Designing an antibody Fv against a cupin domain-containing protein

The target is a cupin domain-containing protein from Actinomycetes: MHIVEDSDTFTADSLADYRERLRTPGLSLGTYSIPAGAVDPQQPHTEDEVYICLRGRATLRGADADLPILPGTVAFVAAGEEHRFVDVEEDLVVVVAFGPAEYTNAGLAEGARS

The starting binder has heavy (H:) and light (L:) chains, each numbered sequentially: VH: QVQLVQSGAEVKKPGSSVKVSCKASGGTFGKYAISWVRQAPGQGLEWMGWIIPIYDVANYAQKFQGRVIITADESSNTAYMELNSLKSEDTAVYYCAKRRLPSPGGPDEDPYDALSIWGQGTMVTVSS VL: DIVLTQTPLSLPVSLGDQASISCRSSQSLTYSSGNTYLHWYLQKPGQSPKLLIYKGSNRASGVPDRFSGSGSGTDFTLKISRVEAEDLGVYFCSQDTPFYPITFGAGTKLELK

Here is the predicted structure of the unmutated complex.
Amino acid sequence: MHIVEDSDTFTADSLADYRERLRTPGLSLGTYSIPAGAVDPQQPHTEDEVYICLRGRATLRGADADLPILPGTVAFVAAGEEHRFVDVEEDLVVVVAFGPAEYTNAGLAEGARS
Amino acid sequence: QVQLVQSGAEVKKPGSSVKVSCKASGGTFGKYAISWVRQAPGQGLEWMGWIIPIYDVANYAQKFQGRVIITADESSNTAYMELNSLKSEDTAVYYCAKRRLPSPGGPDEDPYDALSIWGQGTMVTVSS
Amino acid sequence: DIVLTQTPLSLPVSLGDQASISCRSSQSLTYSSGNTYLHWYLQKPGQSPKLLIYKGSNRASGVPDRFSGSGSGTDFTLKISRVEAEDLGVYFCSQDTPFYPITFGAGTKLELK
């Protein structure tokens, strides 16, 4: 067992910045930093993900819902679910965990059903 | 800005293998996926698979599963595509192309959500 | 796999003509948020494909404004308002939805009459 170092570090300059901190076959984890007022250009992921907000204030916008994001908020996003942070009011630091590790299912899944 | 430079043309016999290289020039690999796409003479484009070099994660199109191996050497900023058990139908130009990842960030960030930068192509001819 | 059907396969034109190329997908490429996973590439003779239009309607850097992309769902169109000699070549549509292998249309050859 070990400590995942720097998991709470703000790494963005002017644009959103994701830094992976841990990778195993069963999960990956990183820190997502978004400056106040910046655009979140992320695309849907092929793995289930959990966001844990450490600092900042924003809205997590999905297709059918907006979720308030504050320090201590834990949000779940299913594989393939469209989402992005909007209205980033304060510099945002979020830990992101994927299960399985990010990109494990990319190009292999049967994807969104039409 | 990163450019992709591929290895030179190859002539191969049926049943042999080919390994094509794709070197990122003008920087290191960022958080990019490198796809391999081929084009038979007078034909369209066919996606073979991709790799994310910094995470060493590769996925393959079903048609090529078991025949293609996509690897990367991060220290040399080079991705490789190896195609085994060559047939005459494998005669094609092989391209590498890059796309940004869904999770943004890192140096040399490419803003496009598409295959934005392509290598020059590598002609592989399979004949007896 | 997602099938992309381009029409026409050959498009003879005179310089200065309007040109229109269709791409139809076997399933929707537009998500409820408005994200569109359909792109257009131009391949000139002897060259690699080059990105022309991304996400349905956005021009890549350096692409002239005579090129426009439109459409949603399963039906997409690339238009050239005034064909120039440098526009001749093969046009491909492509999709890269997150869960599916990348696929391409068969191509449309834009050529002089």

All structures and binding effects here are computed predictions, not measurements.

1. Does Y to L at position L:31 hurt binding? No, it is predicted to be essentially neutral. Leucine rests against target E82 as tyrosine does, suggesting that the ring is dispensable. The starting design remains the running best.

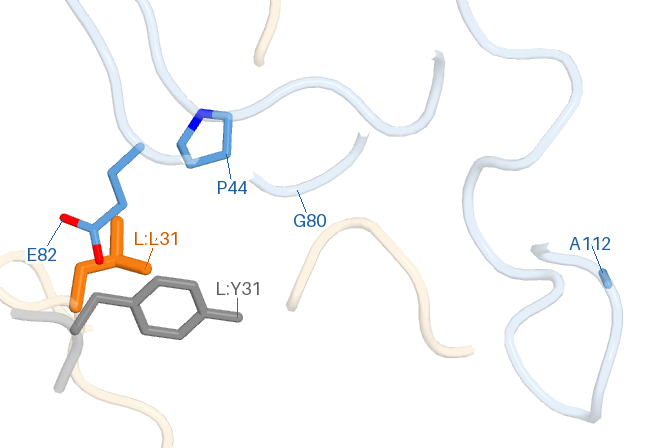
Y to L at L:31 near target P44, G80 and E82, with the old side chain gray, the new one orange and the target blue. Each close-up shows one of several predicted models, with close polar atoms joined by dashes; the text goes by what most predictions agree on, which may be fewer bonds.

2. Is P to W at position L:98 a gain, a loss or neutral? A predicted gain, and it becomes the running best. Proline only grazes the target, whereas tryptophan lies against target A106 and makes a backbone hydrogen bond with G107. Neighboring L:F99 adds contacts with target P44 and H45. A better-seated loop seems to outweigh the lost hydrogen bond between H:S103 and target Y103.

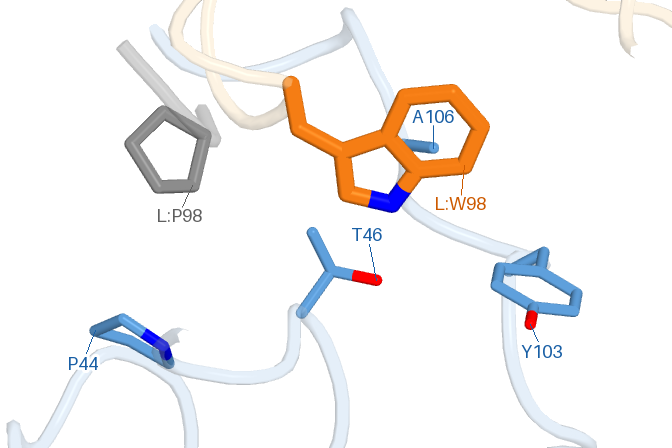
P to W at L:98, with target P44, T46, Y103 and A106.

3. If we make Y to L at position L:31 on this new background, do we lose affinity? No, predicted affinity is kept, and the running best stands. Either side chain touches target P44 and E82, so leucine apparently supplies enough surface.

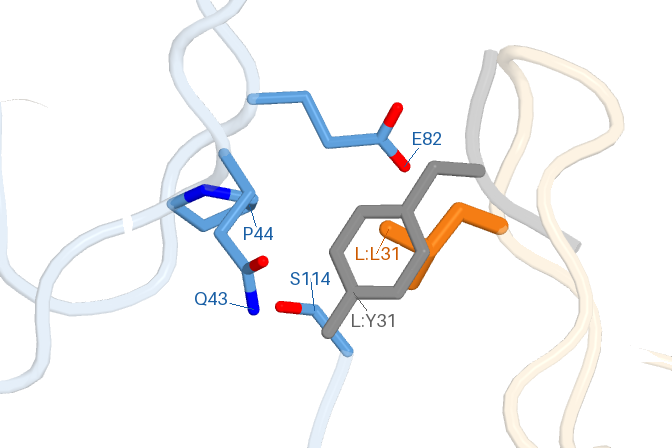
Y to L at L:31, with target Q43, P44 and E82.

4. Is binding diminished by L to K at position H:101, S to Q at L:33 and Y to L at L:100? Yes, greatly, in the prediction, and the variant is dropped. It cannot be placed reliably, so its contacts are unknown. One possible cause is putting a charge where H:L101 meets the ring of target Y103.

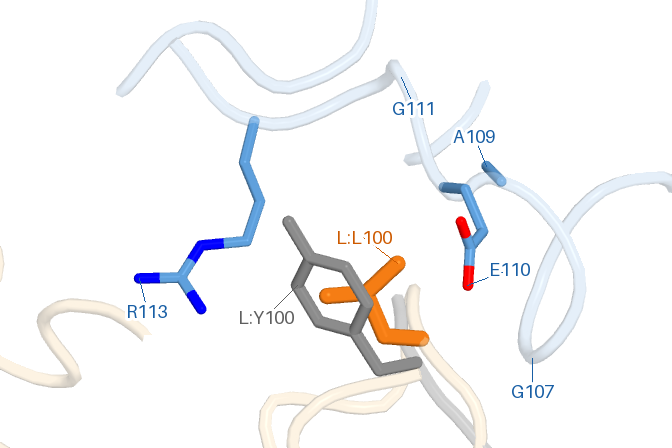
Y to L at L:100, with target A109, E110 and G111.

5. Where does Y to G at position L:37 stand relative to the running best? Level in predicted binding, and it is not kept. Tyrosine touches and hydrogen-bonds to target Q43, while glycine makes no lasting contact, so that interaction appears expendable.

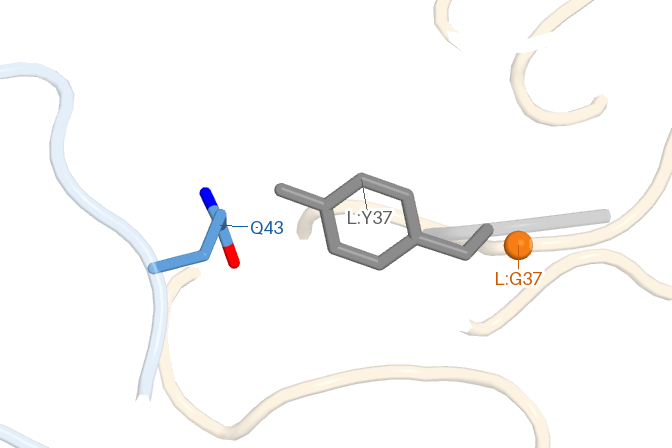
Y to G at L:37, with target Q43.

6. With Y to S at position H:32, Y to L at L:31 and Y to N at L:100, is binding tighter or looser? Tighter, as modelled, and all three are carried forward. H:32 has no stable target contact either way, and L:31 keeps its partners. The smaller L:N100 gives up tyrosine's packing against target A109, E110 and G111, while the L:F99 backbone trades hydrogen bonds with target L108 and A109 for one with R113. The L:31 mutation was neutral alone, so the gain probably involves at least one of the others.

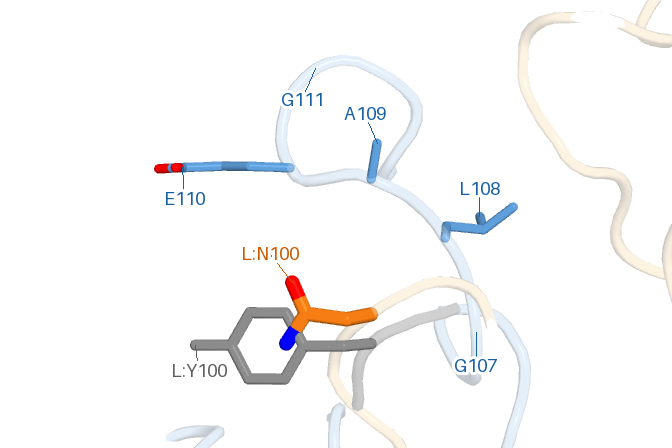
Y to N at L:100, with target G107 through G111.

7. Do Y to E at position H:55 and L to F at L:31 hurt binding? Yes, predicted binding suffers badly, and neither is kept. No dependable complex emerges. H:Y55 lies against target E20, R23 and Y103; glutamate would remove that aromatic surface and might repel E20, though the L:31 mutation could also contribute.

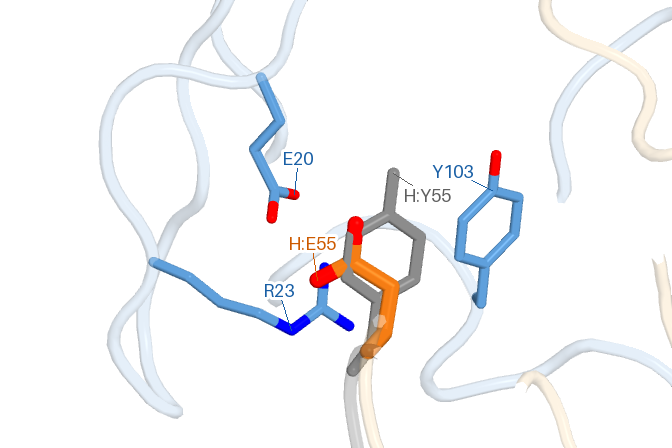
Y to E at H:55, with target E20, R23 and Y103.

8. Do V to I at position H:57, P to K at H:104 and W to P at L:98 make a gain, a loss or no difference? A predicted loss, so the running best holds. H:I57 contacts target Y103 and T104, and H:K104 forms a salt bridge with target E49 and hydrogen bonds with Q42, H45 and Y51. However, H:104 loses its backbone bond to target Y18, and L:98 its packing against target Y103 and A106. These losses may outweigh the additions.

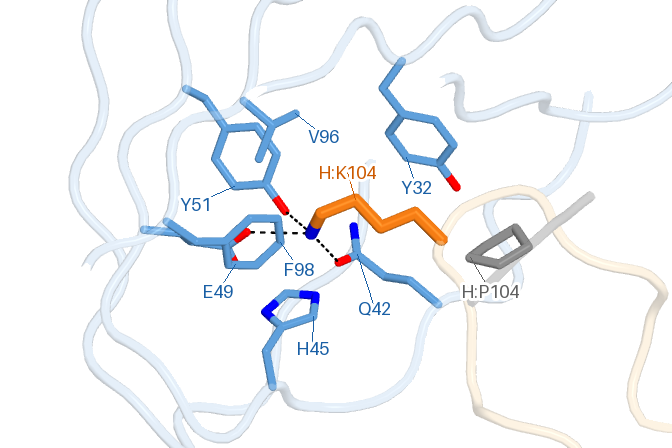
P to K at H:104, with the old binder laid onto the new pose, near target Q42, H45, E49 and Y51.

9. If we make P to D at position L:101, do we lose affinity? Yes, predicted affinity falls steeply, and proline stays. It brushes target G107, L108 and A109; aspartate holds no contact, the binder shifts, and H:W50 loses its hydrogen bond to target A106. Proline probably shapes the loop, and a charge may suit this nonpolar stretch poorly.

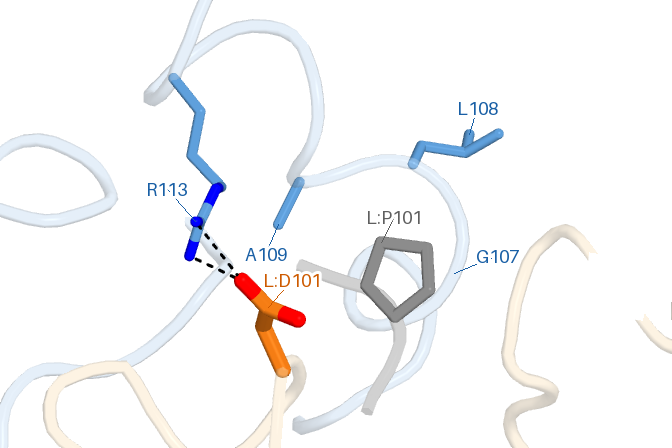
P to D at L:101, with target G107, L108, A109 and R113.

10. Is binding diminished by S to P at position H:103, P to K at H:104 and W to P at L:98? Yes, computed binding is diminished, and none is kept. H:P103 has no stable contact, H:K104 touches target Y18 without the former backbone bond, and the tryptophan's packing disappears. Undoing the helpful L:98 mutation plausibly explains part of the loss.

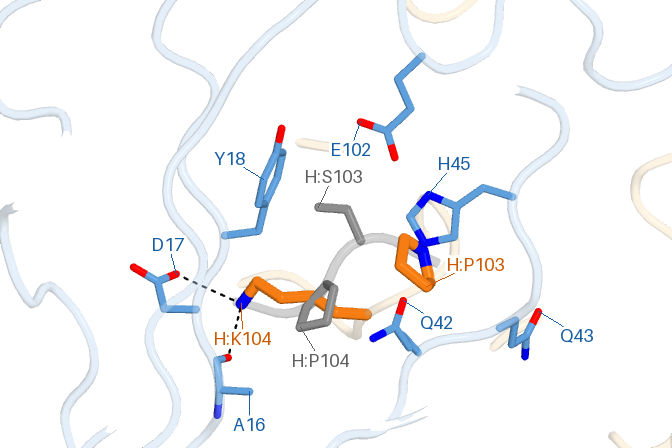
S to P at H:103 and P to K at H:104, with target A16, D17 and Y18.

11. Where do Y to E at position H:55, V to L at H:57 and N to P at L:100 leave the binder? Far behind the running best in predicted binding, so they are discarded. No trustworthy placement is found. H:V57 and L:N100 make only glancing contacts, so suspicion again falls on removing H:Y55, although that mutation is not isolated.

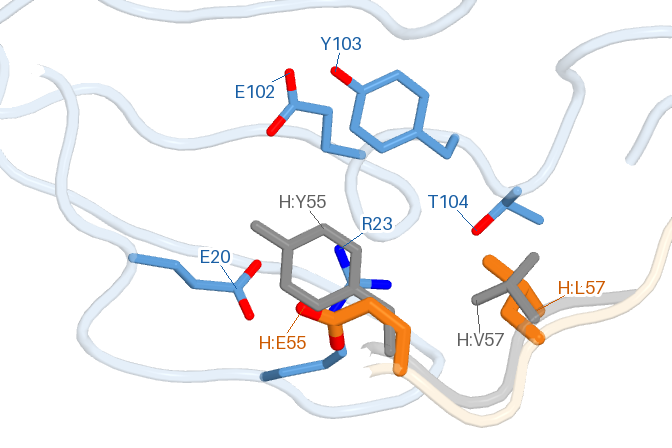
Y to E at H:55 and V to L at H:57, laid onto the earlier pose, with target E20, R23, Y103 and T104.

12. Is the variant with W to T at position L:98 and N to D at L:100 tighter or looser? Much looser, by prediction, and it is set aside. Its position on the target is uncertain. Threonine probably cannot cover target Y103 and A106 as tryptophan does, and the added charge may also cost something.

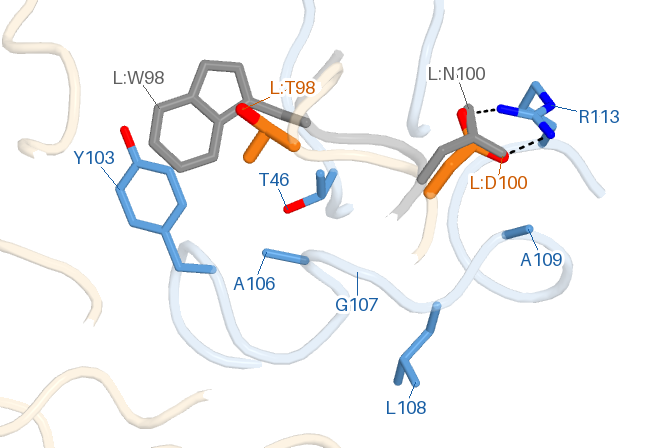
W to T at L:98 and N to D at L:100, with target Y103, A106, G107 and R113.

13. Do L to I at position H:101 and P to R at H:102 hurt binding? No, they are predicted to help, giving a new running best. Isoleucine preserves the hydrophobic contact with target Y103. Arginine still lies against target Q43, hydrogen-bonds to the P44 backbone, and replaces proline's packing against Y103 with a bond from its own backbone. H:V57 and H:N59 also engage target Y103. The added bonds may explain the gain, but neither mutation is tested alone.

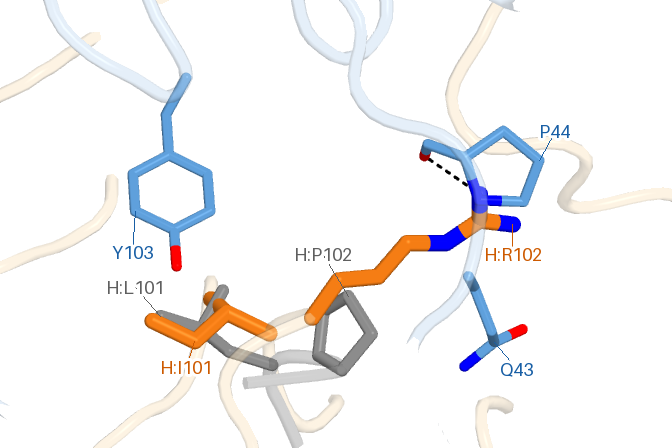
L to I at H:101 and P to R at H:102, with target Q43, P44 and Y103.

14. Are S to K at position L:33, W to N at L:98 and F to W at L:99 together a gain, a loss or neutral? A large predicted loss, and the running best is unchanged. No reliable complex is available to inspect. Asparagine lacks tryptophan's broad surface, and a larger ring at L:99 may not fit among target P44, H45, T46, G80 and R113.

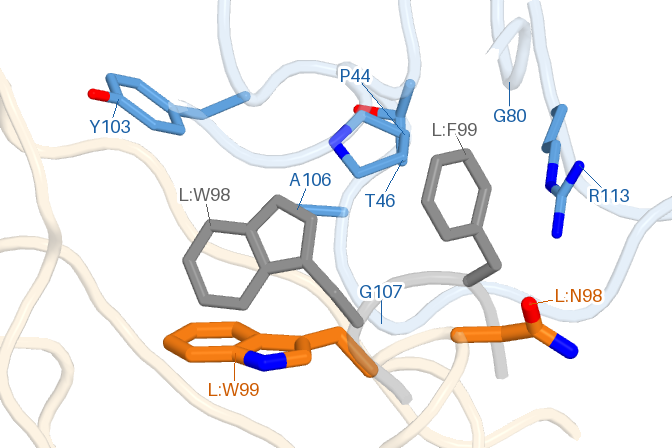
W to N at L:98 and F to W at L:99, laid onto the earlier pose, with target P44, T46, Y103 and A106.

15. If we make P to L at position H:104, D to F at H:113 and S to N at L:32, do we lose affinity? Yes, modelled affinity drops sharply, and the variant is rejected. L:N32 keeps the hydrogen bonds to target E82, but H:L104 loses proline's packing and its bond to target Y18, and H:F113 loses aspartate's bond to target Q43. The heavy-chain mutations therefore seem the likelier causes.

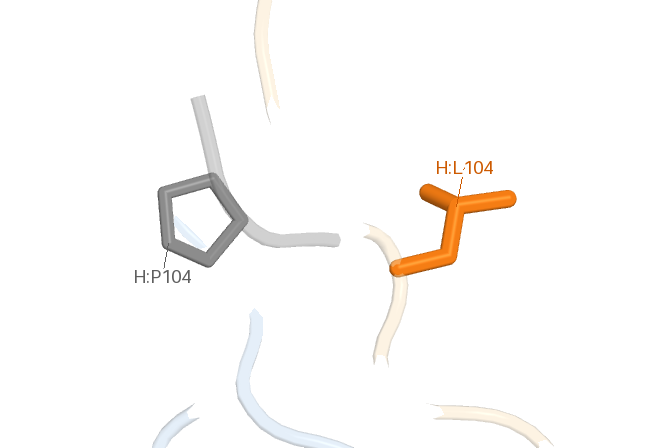
P to L at H:104, with the old binder laid onto the new pose and no target residue near enough to draw.

16. Is binding diminished by P to M at position H:104 alone? Yes, predicted binding weakens, so proline remains. Methionine reaches target H45, Y51, V96 and F98, yet both H:104 and H:K31 lose their hydrogen bonds to the backbone of target Y18. Proline's grip on loop shape seems more valuable than extra hydrophobic contact.

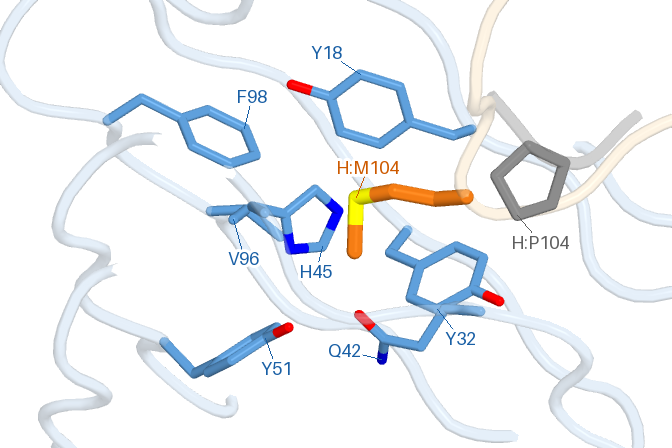
P to M at H:104, with target Y18, Y32, H45, Y51, V96 and F98.

17. Where does S to I at position H:103 stand relative to the running best? Far behind, as computed, and it is not kept. Serine only skims target Y18 and Y103, and the variant has no dependable placement, so contacts do not explain the drop. A bulky, branched side chain may crowd the loop.

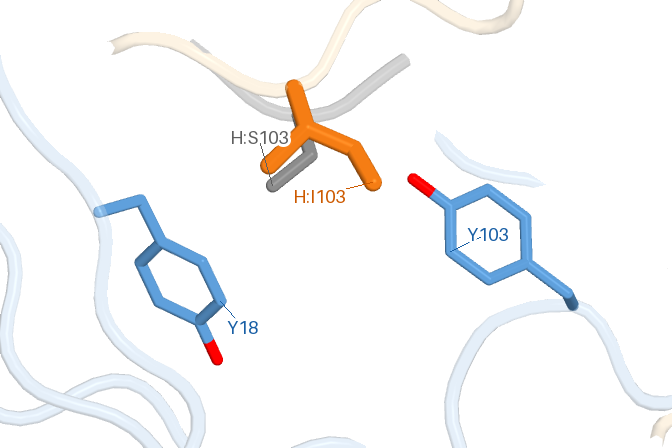
S to I at H:103, with target Y18 and Y103.

The overall best is variant 13, predicted to bind far better than the start, with a confidently modelled interface. It carries the new residues H:S32, H:I101, H:R102, L:L31, L:W98 and L:N100: VH: QVQLVQSGAEVKKPGSSVKVSCKASGGTFGKSAISWVRQAPGQGLEWMGWIIPIYDVANYAQKFQGRVIITADESSNTAYMELNSLKSEDTAVYYCAKRRIRSPGGPDEDPYDALSIWGQGTMVTVSS VL: DIVLTQTPLSLPVSLGDQASISCRSSQSLTLSSGNTYLHWYLQKPGQSPKLLIYKGSNRASGVPDRFSGSGSGTDFTLKISRVEAEDLGVYFCSQDTWFNPITFGAGTKLELK

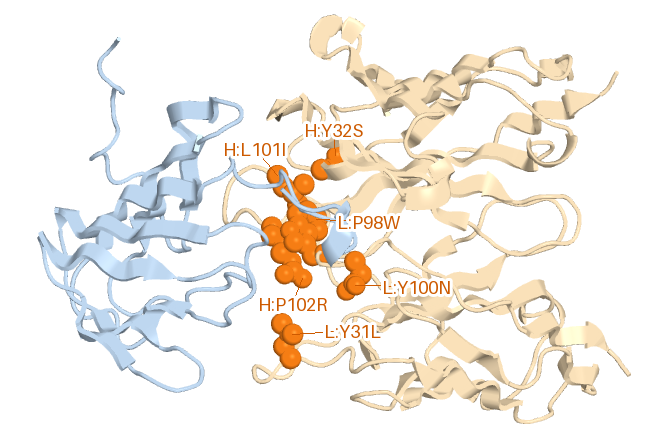
The final complex, with the target pale blue, the binder pale orange and the mutated side chains as orange spheres.

What does this target want from a binder? The predictions favor aromatic and aliphatic side chains around target Y103, supplied by H:I52, H:Y55, H:V57, H:I101 and L:W98, with the best evidence for that tryptophan. The favored design also hydrogen-bonds to the target's backbone through H:K31, H:W50, H:N59, H:R102 and H:P104, and seats L:F99 against target P44 to T46. The predictions favor keeping proline at H:104 and L:101 and the small serine at H:103, while L:31 accepts tyrosine or leucine and L:37 tolerates glycine. They disfavor aspartate at L:101, isoleucine at H:103 and longer side chains at H:104, even ones that add contacts. Glutamate at H:55 also looks worth avoiding, though it appears only alongside other mutations.